Client: Which surface of 3-dehydroquinate dehydratase does this minibinder cover?

Target: MTQVIYVLNGPNLNLLGLREPDIYGHDTLDDIAGRLEDRAQELGLEIDMRQSNHEGHLVDWLHEAQAEGARAVLLNAGAFTHTSVALHDAIKAIRIPVIEVHLSNPHRREEFRHKSYVGMAALGTIAGFGANSYLLALEAVAQL

Starting binder: SKLVEETRELFAKAFSKEIRERLEKLENPEPFREVFEDFQDGELTVEILEKNEDYFKDVLTEEEFKVFQEFAEKFKEYQEEMDKNGYSNSF

Folding the sequences together gives this model.
Amino acid sequence: MTQVIYVLNGPNLNLLGLREPDIYGHDTLDDIAGRLEDRAQELGLEIDMRQSNHEGHLVDWLHEAQAEGARAVLLNAGAFTHTSVALHDAIKAIRIPVIEVHLSNPHRREEFRHKSYVGMAALGTIAGFGANSYLLALEAVAQL
Amino acid sequence: SKLVEETRELFAKAFSKEIRERLEKLENPEPFREVFEDFQDGELTVEILEKNEDYFKDVLTEEEFKVFQEFAEKFKEYQEEMDKNGYSNSF
């Protein structure tokens, strides 16, 4: 049976992407999903990619990923990264690995962004590579 | 949705390639970088936009600043709609 990677995205990431002709790194979430699906197929994996502006959906989806036997979760929690004890606790409650993903490097930002509740619970963090952060995280979980 | 598309389009207009290249070369590009990166990371808030309004008024032309204000109002409308009705996507 093909193993599934859940790719979960937090608030406002549905706005991601620029309409201008531009170089690599300005992908929409639809574009990122396609790239992940193409690579996952090469790796013998499937992608289940979702986005919500609601914390509770992300929490429920973490539990669903375990219940459905997912291989791993890639989580870009957006702004919930810095505030959500609920996501932190959900990640610790499930037994499958969770990789924290960010497009930019939060350590280069304001002091309040340096704290990641997701990062404190996740197996690891890949951040600062734009859309490639997702692809690098997929490669990482494929090696687990 | 129409509101998501309008918000994304206004952001692209407010932060066109020409504008981004000019603002990056300013002595103090940090408020521009904050807003732009926060939007790209899904971390932008209405509070961040309001905090930086005077900076953008100072560094943008009058015409450019009107587009920035249109984006800021649309983003506020988007956030209010998302807070009220919820929003999720599958891909």

Consultant: Its helices cover the target's N12 to D22 stretch and reach a basic patch at R109 and R113, while its tail runs along the target strand from M49 to S52. All structures and outcomes here are computed predictions, not assay measurements.

Client: True or false: Q40→L boosts the binder's affinity.

Consultant: True, predicted affinity rises. In helix 3, glutamine rests against target L16, whereas leucine meets L18 and Y24, which probably suit a nonpolar side chain. This becomes the working design.

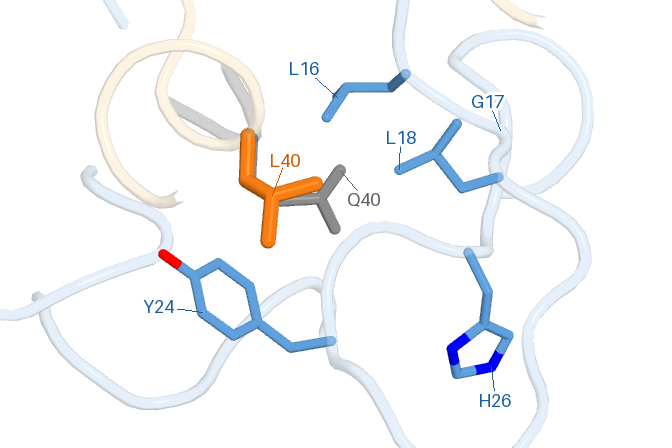
Q40→L near target L16, L18 and Y24, with the old side chain gray, the new orange and target residues blue. In every panel, a dashed line is a polar contact in that particular model; some don't hold up in repeat predictions, and the text doesn't count them.

Client: Does M82→E reduce binding?

Consultant: No, predicted binding holds. Both helix 5 side chains lie against target N53, and a new backbone hydrogen bond to target H54 brings no clear benefit. Methionine stays.

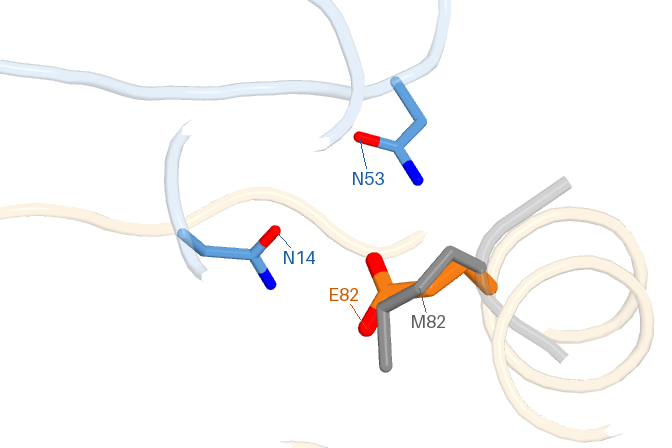
M82→E near target N14 and N53.

Client: Does Y87→A give better affinity than the working design has?

Consultant: No, computed affinity is about equal. This loop position trades packing against target S52, H57 and W61 for backbone hydrogen bonds to S52 and H57. The ring seems dispensable, but alanine is not adopted.

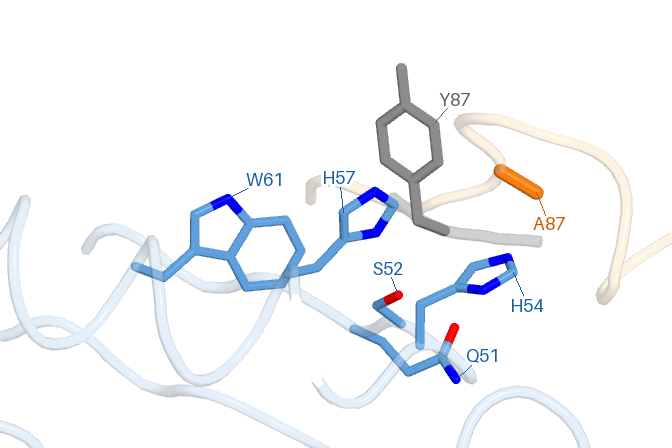
Y87→A near target S52, H57 and W61.

Client: Does R8→V weaken the interaction?

Consultant: Yes, the modelled interaction is far weaker, with no reliable bound arrangement. From helix 1, arginine hydrogen-bonds to the backbone of target N14, L15 and L16. Valine's short side chain has no donors, which likely explains the loss.

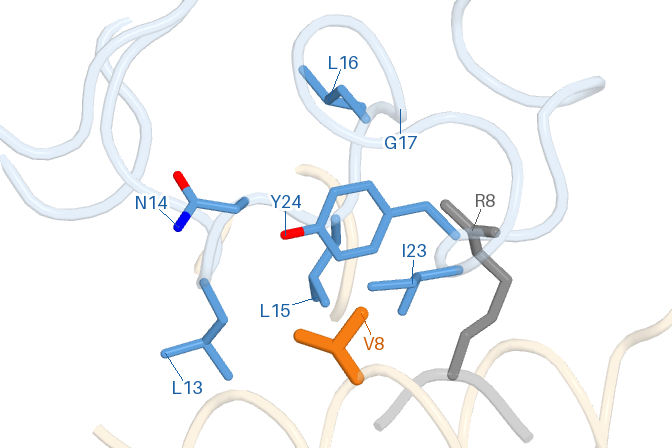
R8→V near target N14, L15 and L16.

Client: If we make F39→H, L40→F, M82→L and N89→M, do we lose affinity?

Consultant: Yes, predicted affinity falls steeply. In the working design, binder F39 and L40 together cover target L15, L18 and Y24, while binder M82 and N89 touch target N53 and R50. The variant cannot be placed with confidence, and no single mutation can be blamed.

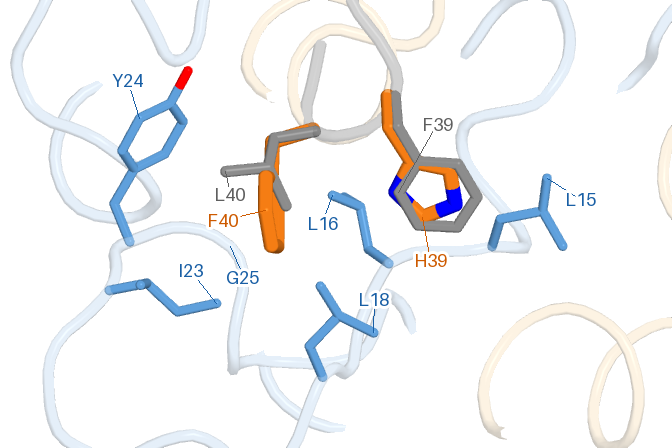
L40→F and F39→H, overlaid on the earlier pose, near target L15, L18 and Y24.

Client: True or false: Y78→T raises affinity.

Consultant: False; expected affinity goes down. The helix 5 tyrosine hydrogen-bonds to target N12 and N14 and leans on L15. Threonine only grazes L15, apparently too short to reach the asparagines.

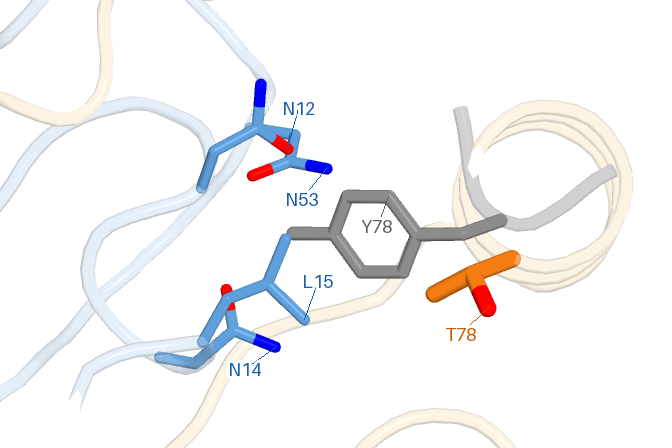
Y78→T near target N12, N14 and L15.

Client: Do F36→Y and Y87→H reduce binding?

Consultant: No, they increase predicted binding, and both enter the working design. The contacts don't explain why. Position 36, in helix 3, goes from resting on target I23 to skimming L18 and I23, and position 87 swaps its ring packing for a backbone hydrogen bond to target H57.

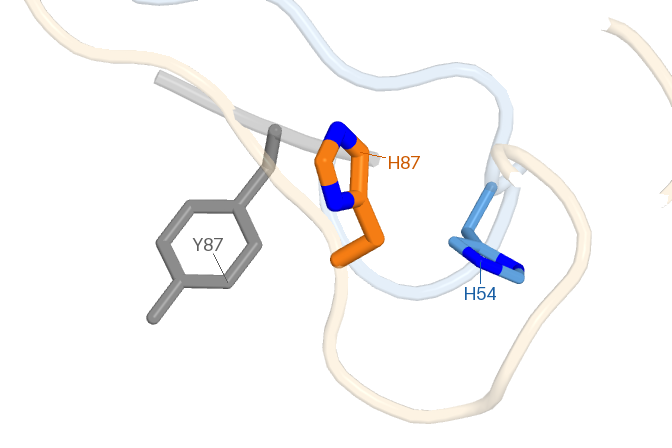
Y87→H near target H54, with the old binder overlaid on the new pose.

Client: Do Q79→N and H87→Y improve on that design's affinity?

Consultant: No, modelled affinity is about equal, so neither is kept. In helix 5, the shorter asparagine loses glutamine's hydrogen bond to target N12, and position 87 loses its bond to target H57. Neither bond appears essential.

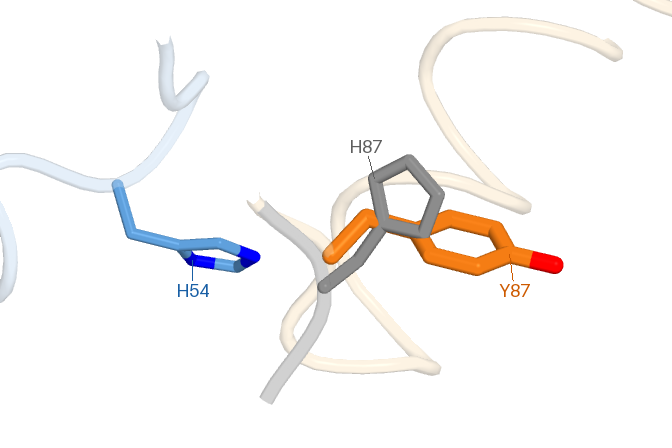
H87→Y near target H54.

Client: Does S90→Y weaken the interaction?

Consultant: No, the computed interaction is essentially unaffected. Serine in the tail hardly reaches the target, while tyrosine lies against target R50 and W61. Backbone bonds to target H54 and H57 disappear, perhaps offsetting that gain. The working design is unchanged.

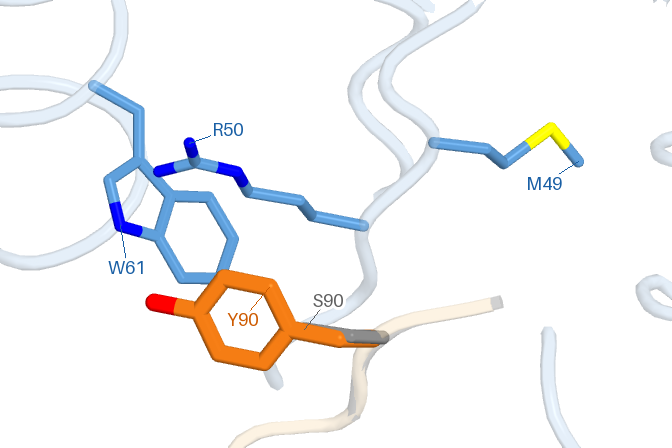
S90→Y near target M49, R50 and W61.

Client: With E34→H, E43→T, D83→Q and S88→V, do we lose affinity?

Consultant: Yes, predicted affinity falls. Binder loop residue E43 hydrogen-bonds to target H82 and forms a salt bridge with R113; threonine replaces these with a hydrogen bond to R113. Binder Y78 and Q79 also lose their bonds to target N12. These losses may outweigh new contacts at the other mutated positions, though no mutation is isolated.

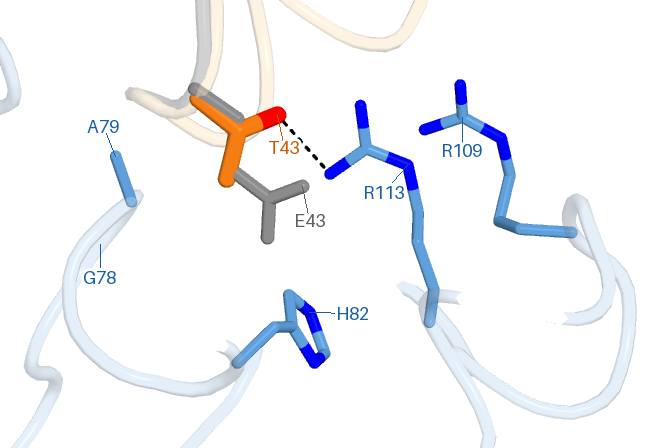
E43→T near target G78, A79, H82 and R113.

Client: True or false: R20→K, E34→D, M82→Q and D83→E boost affinity.

Consultant: False; computed affinity drops. In helix 2, position 20 shifts its salt bridge from target E20 to D22. Binder D34 gains one with target R109, and positions 82 and 83 change little. Binder F39 and L40 both leave target L18, a possible cost of the combination.

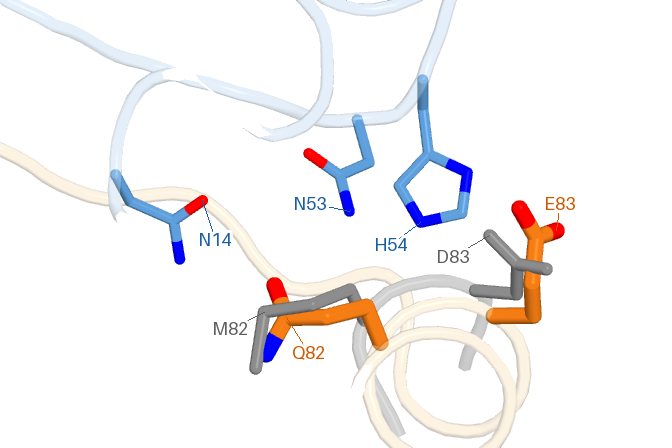
M82→Q and D83→E near target N14, N53 and H54.

Client: Do E34→Q, D41→L, L44→A and F75→Y reduce binding?

Consultant: Yes, predicted binding is greatly reduced, and no dependable complex emerges. Binder D41, in helix 3, hydrogen-bonds to target Y24 and S104 and pairs with R109, which leucine's side chain cannot do. But binder L44 and F75 also contact the target, at N12 and L15, so the cause may be shared.

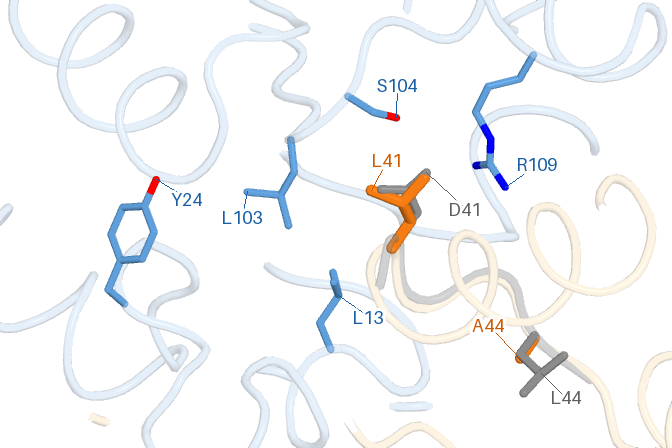
D41→L and L44→A near target Y24, S104 and R109.

Client: Do V4→L, R20→K, Q79→N and H87→Y give better affinity than the working design?

Consultant: No, far poorer predicted affinity. The last two were neutral together, which points toward the first two. Leucine at position 4 keeps contact with target L15 and adds N14, but lysine loses arginine's salt bridge to target E20 and finds no stable partner. Either could contribute.

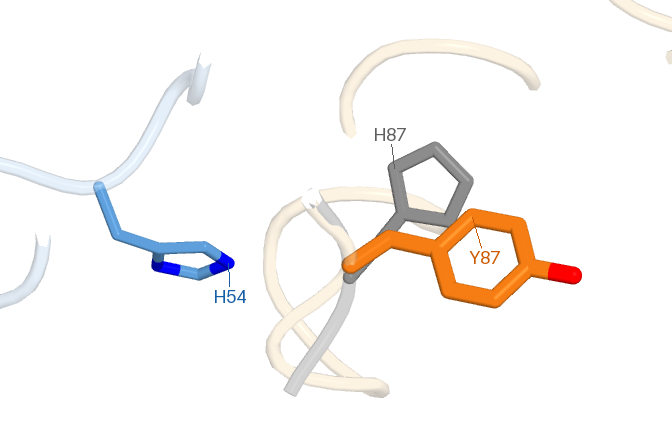
H87→Y beside target H54.

Client: Does F91→N weaken the interaction?

Consultant: Yes, the modelled interaction weakens sharply. The terminal phenylalanine nestles among target L29, D30, M49, R50 and Q51, pairing its backbone with that of M49. Asparagine makes no lasting contact, suggesting that the large nonpolar ring anchors the tail.

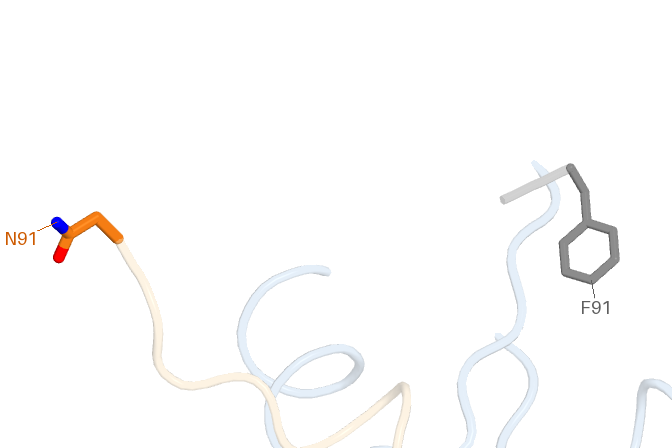
F91→N, with the old binder overlaid on the new pose and no target residue close enough to draw.

Client: If we make R8→S and F39→Y, do we lose affinity?

Consultant: Yes, expected affinity falls a long way. Serine loses arginine's hydrogen bonds to the target backbone, while tyrosine gains one to target L15 but leaves L18. This fits the R8→V result, although the tyrosine may share the blame.

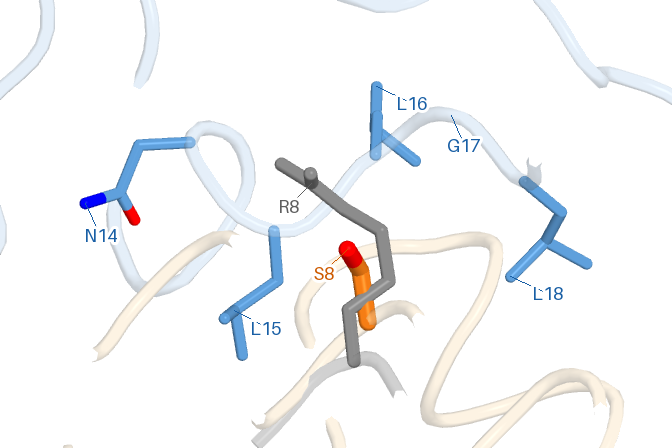
R8→S near target N14 through L18.

Client: True or false: P29→A, E43→Y, A72→V and S90→Y boost affinity.

Consultant: True, predicted affinity goes up, and all four are kept. Binder Y43 gives up the salt bridge but retains the hydrogen bond to target H82 and adds packing against H82 and R113. Binder Y90 meets target R50 and W61, though that mutation was neutral alone. Positions 29 and 72 have no persistent target contact. E43→Y is therefore a plausible contributor, but its effect is not isolated.

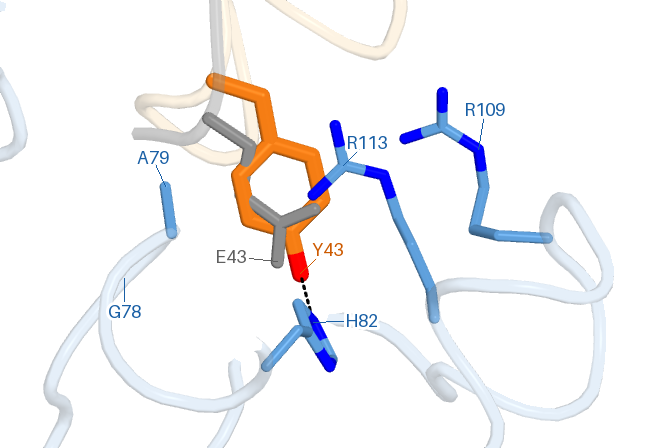
E43→Y near target G78, A79, H82 and R113.

Client: Which design is best overall?

Consultant: That last one, carrying P29→A, F36→Y, Q40→L, E43→Y, A72→V, Y87→H and S90→Y. It is predicted to bind far better than the start, with a confidently modelled interface.

Final binder: SKLVEETRELFAKAFSKEIRERLEKLENAEPFREVYEDFLDGYLTVEILEKNEDYFKDVLTEEEFKVFQEFVEKFKEYQEEMDKNGHSNYF

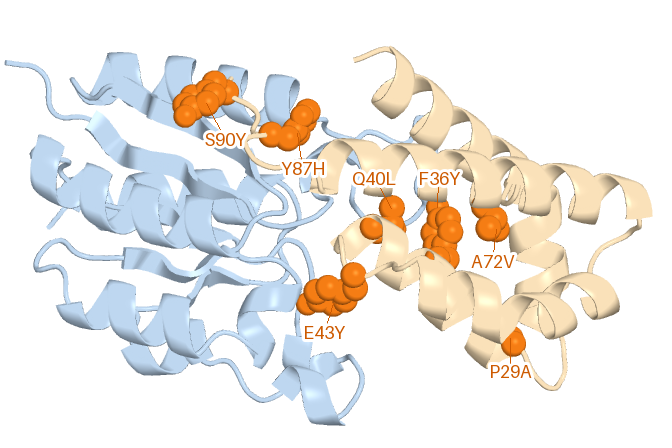
The final complex, with the target pale blue, the binder pale orange and side chains that differ from the start as orange spheres.

Client: So what does this target want from a binder?

Consultant: Single mutations give the clearest guidance. The predictions favor arginine at binder position 8 to bond with the target's N14 to L16 backbone, leucine at 40 against target L18 and Y24, tyrosine at 78 to reach target N12 and N14, and phenylalanine at 91 to hold the tail beside target M49.

Less certainly, since the evidence comes from combinations, they favor binder F39 over target L15 and L18, binder R20 by the acidic target E20 and D22, binder D41 by target S104 and R109, and binder Y43 against target H82 and R113. Binder positions 82, 87 and 90 tolerate some variety.

The predictions argue against small side chains at binder positions 8, 78 and 91, and against combinations that uncover target L18. An extra contact alone need not improve predicted binding.